Engineer: The target is an ATP-binding protein from Bacillaceae.

Target sequence: MYKIDNVLNILEDQEYEFKEISGGNPRNAIKNNVAEYATAFLNNQGGRILYGITDDRKVKGFTANASLIDEIKQAIYNSLRQIQPPLSGNHYQIEFHSVYDSNSQVIEDLYVLEVVIPPSHDRKAIYFDKGRHLHIRLDGVKHTLNGNEIISFIQGKLLES

Starting minibinder: SYTPAELARIARRVLDEYLKRYPDNPELVAELRRIKRKIEENPELWGSVSIIQDIAELVAESQ

Structure prediction before any mutation:
Amino acid sequence: MYKIDNVLNILEDQEYEFKEISGGNPRNAIKNNVAEYATAFLNNQGGRILYGITDDRKVKGFTANASLIDEIKQAIYNSLRQIQPPLSGNHYQIEFHSVYDSNSQVIEDLYVLEVVIPPSHDRKAIYFDKGRHLHIRLDGVKHTLNGNEIISFIQGKLLES
Amino acid sequence: SYTPAELARIARRVLDEYLKRYPDNPELVAELRRIKRKIEENPELWGSVSIIQDIAELVAESQ
């Protein structure tokens, strides 16, 4: 249950990316970064992207009606299909969770969005976003590799048993 | 940091691993073998971070 302003309980064996949605354009906020975080999880051990959660794990949510929910789902599908190698459509899950007030009553049109990225089936695969960027998880955050970091990652991923 | 010779050596190892993993894609195999020959002929010219990244991206795009 996602209760407004509460600190979210996390699963110990899961990695999370928390994104606060500020302002009136949740679709663009999600579209702009979902592929980078998904790519990073695919290059590591999978994880969950939670939109509507603050950096300190407090439940905030964002407002969406049914039409905006559909637009957001479409934006995520379109963004994730551009990752290389391609993901099957059933590799990831998209779920909108209701947010509840202090009296455990549903807050109308307020959601936390969860995007679940399981680990890659091929542990040796290396994933790139549409901009050909290599993202990984490092110390609990997304990190975009450069220069020698790319070499070290490729050696570790591909050439080490 | 890496020298061009070290990068060429790493690139050849990466190419060999990909050729082992994806033997059934003749277009990819031809491209990987072409890159390997270029590196072997002039490792100081072709040994670079960008060639290694290009190899990994080529493989990713071929899937």

All structures and binding effects here are computed predictions, not measurements.

The first candidate is p.Arg21Asn/p.Ala60Gly. In binder helix 1, Arg21 forms a salt bridge with target Asp122 and touches Lys124; in helix 3, Ala60 sits against target Gln84, Pro85 and Phe128. Does the pair strengthen or weaken the complex?

Analyst: It weakens the predicted complex greatly, leaving no reliable placement for the binder. Losing the charge pair could matter, as could glycine loosening the helix, but the effects can't be separated.

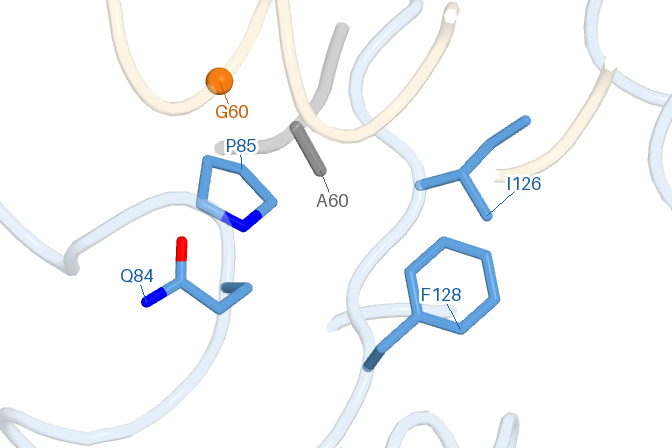
The p.Ala60Gly edit, with the old side chain gray, the new residue orange, and target Gln84, Pro85, Ile126 and Phe128 blue. These views use one predicted model apiece and draw its polar contacts as dashes; some don't hold up in repeat predictions, and the text doesn't count them.

Engineer: Binder Glu61, in helix 3, forms a salt bridge with target Arg132. Briefly, p.Glu61Leu and binding?

Analyst: Essentially no predicted effect, so the starting design remains the running best. Leucine gives up the bridge and touches target Gln84, suggesting that the bridge is dispensable or the new contact offsets it.

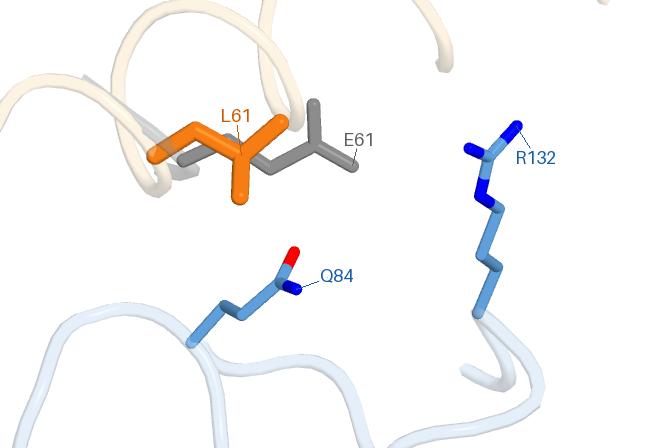
The p.Glu61Leu edit beside target Gln84 and Arg132.

Engineer: Back at binder Ala60, against target Gln84, Pro85 and Phe128, does p.Ala60Ile bind more tightly than the running best?

Analyst: No, it is predicted to bind far less tightly. No dependable bound arrangement emerges. The space probably cannot accommodate a larger, branched side chain.

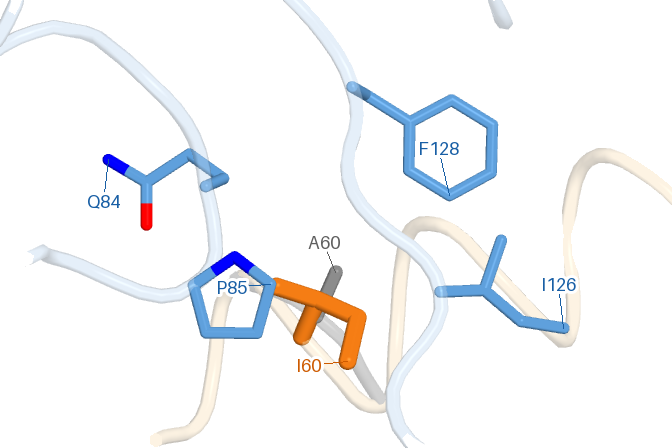
The p.Ala60Ile edit overlaid on the earlier pose, with target Gln84, Pro85, Ile126 and Phe128.

Engineer: Binder Ile52, in helix 3, rests on target Ile151. Does p.Ile52Trp strengthen or weaken the complex?

Analyst: It weakens the modelled complex severely. The binder's position becomes uncertain, so new contacts can't be assigned. Tryptophan's double ring is plausibly too bulky this close to the target helix.

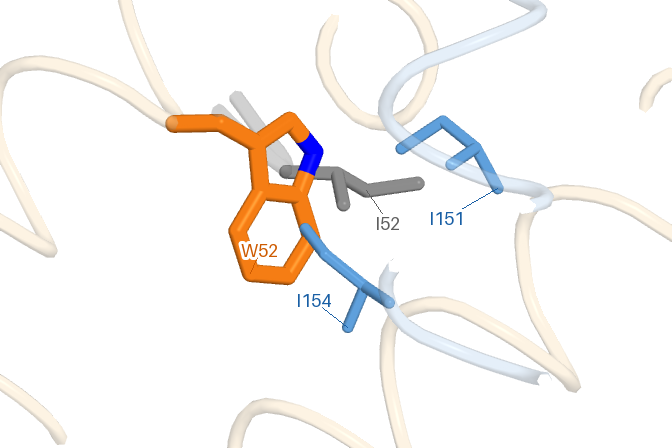
The p.Ile52Trp edit with target Ile151 and Ile154.

Engineer: The binder's terminal Gln63 lies against target Pro85. What does p.Gln63Arg do to binding?

Analyst: It impairs predicted binding. Arginine trades the proline contact for a salt bridge with target Asp122, while binder Gln53 loses touch with target Ile150. The new charge pair apparently doesn't repay the lost packing.

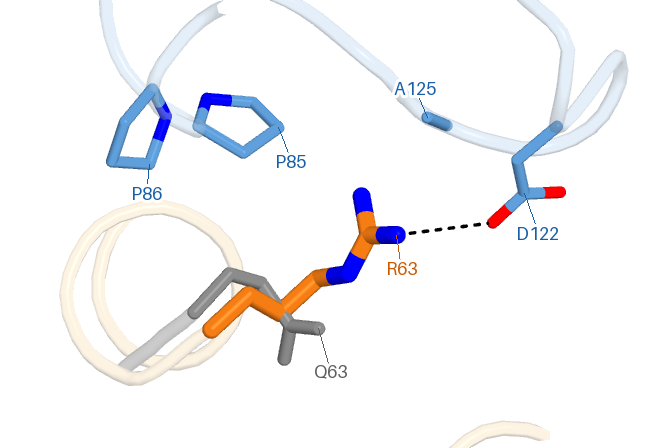
The p.Gln63Arg edit with target Pro85, Pro86, Asp122 and Ala125.

Engineer: Binder Arg13, in helix 1, leans on target Leu159. Does p.Arg13Phe bind more tightly than the running best?

Analyst: No, less tightly, by prediction. Phenylalanine still meets that leucine, and binder Val14 gains target Ile154. However, binder Tyr2 loses its hydrogen bond to target Gln155, binder Glu17 leaves target Leu159, and binder Arg21 sits near the like charge of target Lys124. The ring may shift how the helix settles.

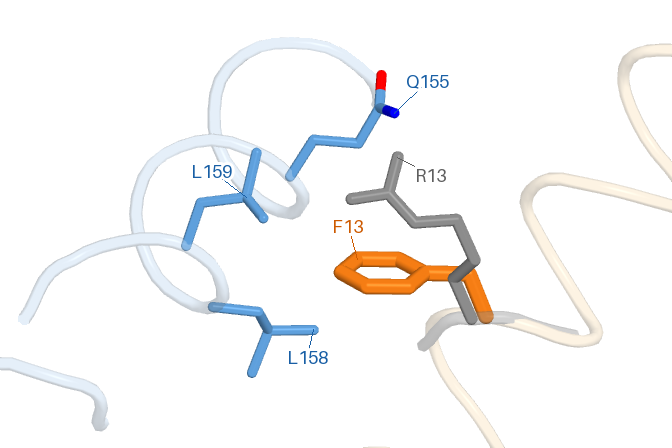
The p.Arg13Phe edit with target Gln155, Leu158 and Leu159.

Engineer: Returning to binder Ile52, on target Ile151, does p.Ile52Val strengthen or weaken the complex?

Analyst: It strengthens the predicted complex, and this candidate becomes the running best. Valine keeps target Ile151 and adds Ile154. A smaller side chain may let the helices sit closer, which also fits tryptophan's result.

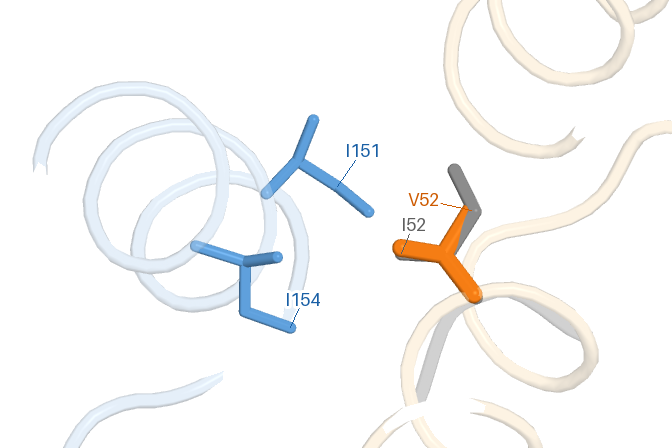
The p.Ile52Val edit beside target Ile151 and Ile154.

Engineer: Binder Ile10, in helix 1, touches target Ile151 and Gln155; binder Ala56, in helix 3, touches target Phe128. Briefly, p.Ile10Tyr/p.Ala56Phe and binding?

Analyst: The pair sharply impairs predicted binding, and the binder finds no convincing position. The added rings probably crowd the interface, though either alone might be responsible.

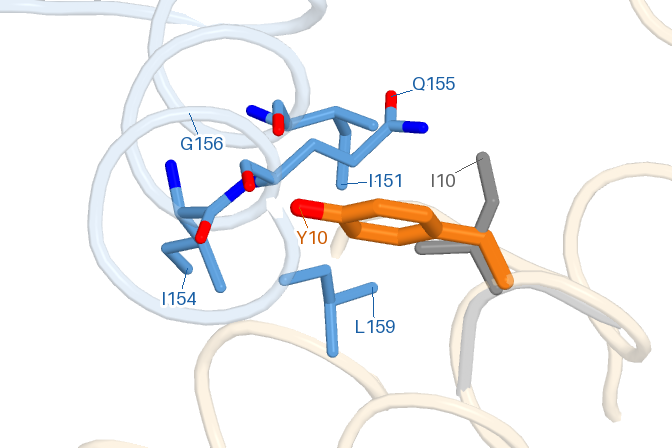
The p.Ile10Tyr edit overlaid on the earlier pose, with target Ile151, Ile154, Gln155 and Leu159.

Engineer: Binder Gln53, in helix 3, hydrogen-bonds to the backbone of target Arg132 and touches target Ile150. Does p.Gln53Val bind more tightly than the running best?

Analyst: No, about as tightly in the prediction, so glutamine stays. Valine keeps the Ile150 contact without the hydrogen bond, suggesting that the bond brings little net benefit.

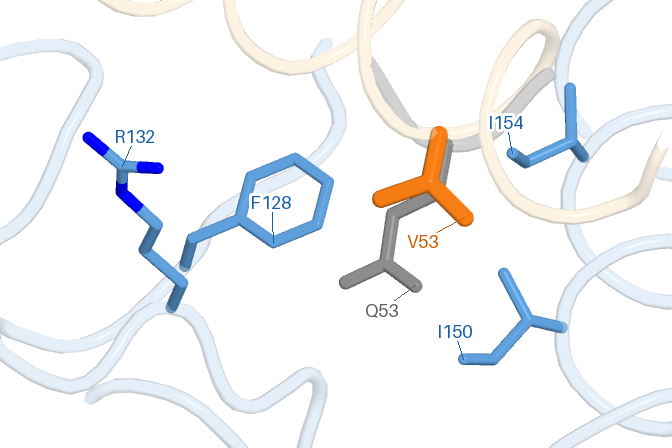
The p.Gln53Val edit with target Phe128, Arg132, Ile150 and Ile154.

Engineer: Binder Glu17, in helix 1, lies across target Leu158 and Leu159. Does p.Glu17Ala strengthen or weaken the complex?

Analyst: It weakens the computed complex. Alanine only grazes target Leu159, although binder Val14 picks up target Ile154. Despite its charged tip, glutamate has a carbon stem that may help cover the leucines.

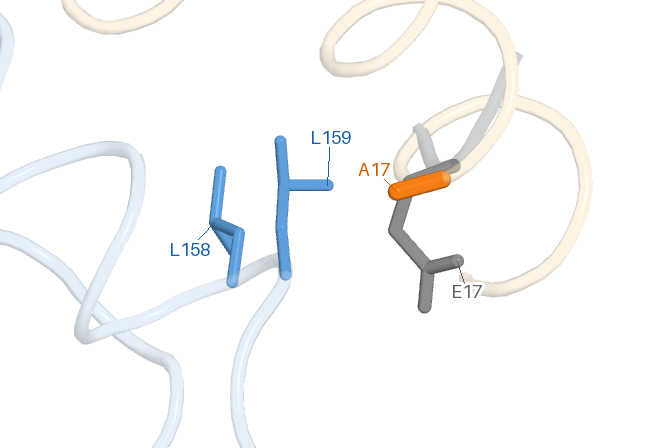
The p.Glu17Ala edit beside target Leu158 and Leu159.

Engineer: Neither binder Lys38, in helix 2, nor Ile51, in helix 3, touches the target consistently. How does p.Lys38Glu/p.Ile51Val affect binding?

Analyst: It improves predicted binding, and both edits join Val52 in the running best. Neither new residue makes lasting contact with the target, so contacts don't explain the gain. The binder's charge balance or internal packing might be involved, and neither edit can be credited alone.

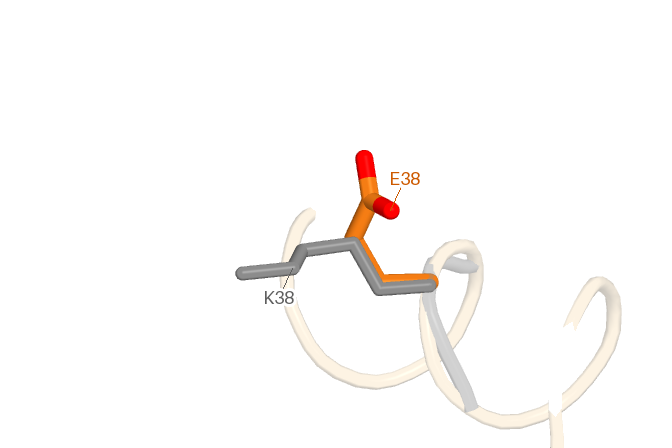
The p.Lys38Glu edit, with no target residue near enough to draw.

Engineer: Binder Arg21 pairs with target Asp122 and touches Lys124. Does p.Arg21Lys bind more tightly than the running best?

Analyst: No, it is expected to bind less tightly. Lysine keeps the salt bridge but loses target Lys124. Binder Val14 also loses target Leu159, binder Glu17 loses target Leu158, and binder Tyr2 loses a hydrogen bond to target Ser152. Arginine's reach and flat tip seem to matter beyond its charge.

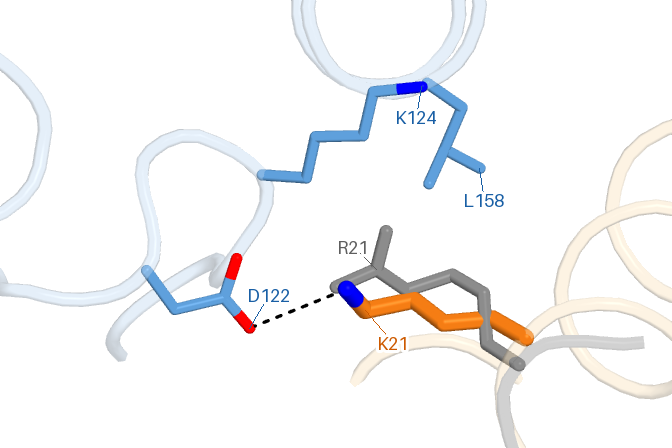
The p.Arg21Lys edit with target Asp122, Lys124 and Leu158.

Engineer: Binder Gln53 still meets target Ile150 and the backbone of Arg132. Does p.Gln53Ile strengthen or weaken the complex?

Analyst: Neither, as modelled, so it isn't kept. Isoleucine holds target Ile150 without the backbone hydrogen bond, while binder Tyr2 loses target Asn148 and binder Val52 loses target Ile154. As with valine, nonpolar packing appears sufficient here.

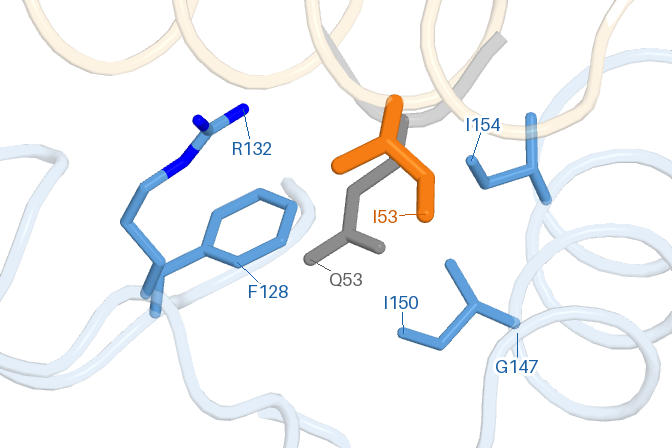
The p.Gln53Ile edit with target Phe128, Arg132, Gly147, Ile150 and Ile154.

Engineer: Binder Ala60 now sits against target Gln84 and Phe128. Briefly, p.Ala60Asp and binding?

Analyst: It impairs predicted binding heavily. Aspartate touches target Gln84 and Pro85 but loses Phe128, and binder Gln53 moves from target Ile150 to Phe128. Sheltering a charge from water is probably costly in a spot that already seems short of room.

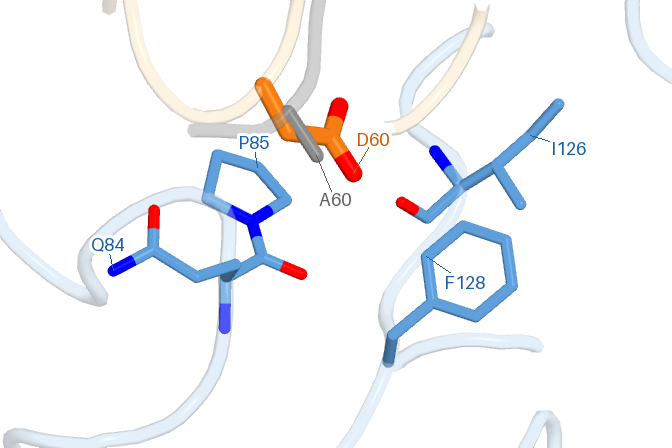
The p.Ala60Asp edit with target Gln84, Pro85, Ile126 and Phe128.

Engineer: Tyr2, in the binder's opening loop, touches target Asn148 and Ile151 and hydrogen-bonds to target Ser152 and Gln155. Does p.Tyr2Ile bind more tightly than the running best?

Analyst: No, less tightly in the prediction. Isoleucine preserves the packing but cannot make those hydrogen bonds, so tyrosine's hydroxyl likely helps anchor this end.

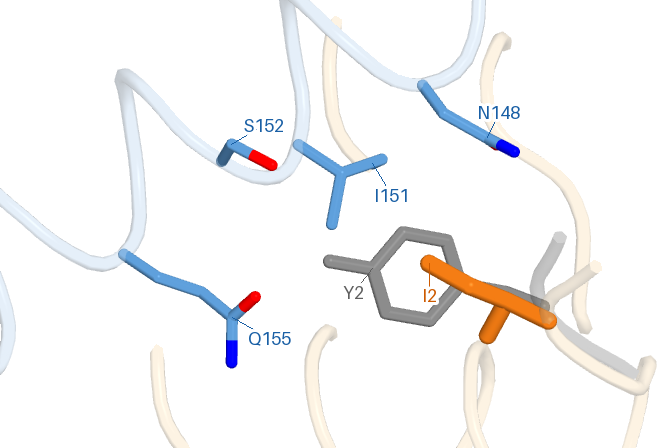
The p.Tyr2Ile edit with target Asn148, Ile151, Ser152 and Gln155.

Engineer: Binder Val14, in helix 1, touches target Leu158 and Leu159, and binder Ala56 touches target Phe128. Does p.Val14Ile/p.Ala56Leu strengthen or weaken the complex?

Analyst: It weakens the predicted complex. Binder Ile14 meets target Ile154 and Leu159, and binder Leu56 meets target Ile126, Phe128 and Ile154. Meanwhile, binder Glu17 loses target Leu158 and Leu159, and binder Val52 loses target Ile154. Either larger side chain may win its contacts by displacing its neighbors.

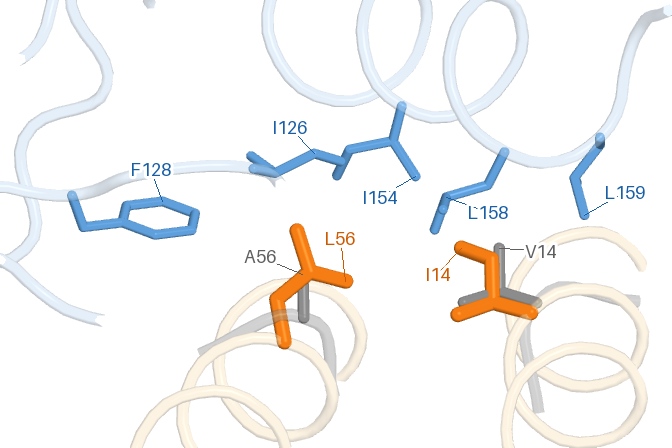
The p.Val14Ile/p.Ala56Leu edits with target Ile126, Phe128, Ile154, Leu158 and Leu159.

Engineer: Binder Glu57, in helix 3, lies against target Phe128 and Arg132, forming a salt bridge with the latter. What does p.Glu57Val do to binding?

Analyst: It improves predicted binding greatly and is carried forward. Valine touches both residues without the bridge. A compact nonpolar group probably suits the phenylalanine ring and arginine's carbon stem, while avoiding the cost of stripping water from glutamate.

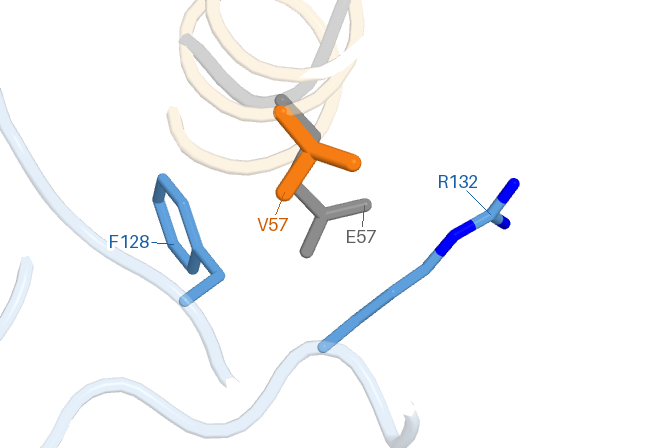
The p.Glu57Val edit beside target Phe128 and Arg132.

Engineer: Which design is best overall?

Analyst: The one carrying p.Lys38Glu/p.Ile51Val/p.Ile52Val/p.Glu57Val. It is predicted to bind far better than the start, with a confidently modelled interface.

Its sequence: SYTPAELARIARRVLDEYLKRYPDNPELVAELRRIKREIEENPELWGSVSVVQDIAVLVAESQ

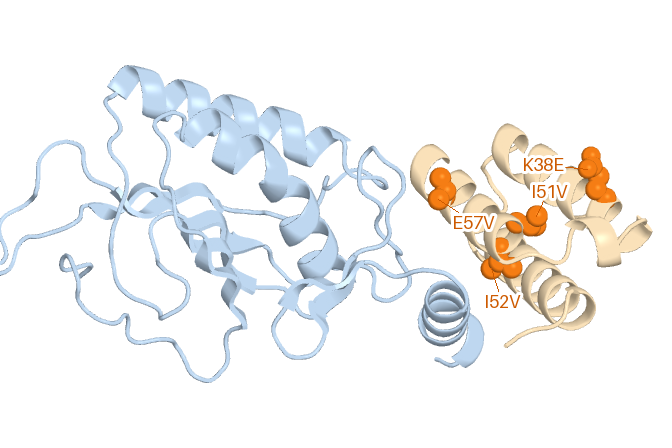
The whole final complex, with the target pale blue, the binder pale orange, and side chains that differ from the start as orange spheres.

Engineer: What does this target want from a binder?

Analyst: The predictions favor closely fitted, mostly nonpolar cover for the target helix bearing Ile151, Ile154, Leu158 and Leu159. Binder Leu7, Ile10, Arg13, Val14, Tyr18, Val49 and Val52 supply it, with valine preferred over larger residues at 52. Around target Phe128, they favor compact, uncharged binder residues: alanine at 56 and 60, and valine at 57.

They also favor keeping binder Tyr2 for its hydrogen bonding, Arg21 opposite target Asp122, and Gln63 against target Pro85. Binder Glu17 is preferred to alanine, although its contacts don't persist in the final complex. Binder positions 53 and 61 tolerate the nonpolar replacements tried, without gain.

The predictions argue against bulk at binder positions 52 and 60, aspartate at 60, phenylalanine at 13, and enlarging 56 together with 10 or 14. Nor do they reward salt bridges for their own sake: adding one at 63 accompanies a loss, while exchanging the one at 57 for nonpolar packing gives the largest predicted gain.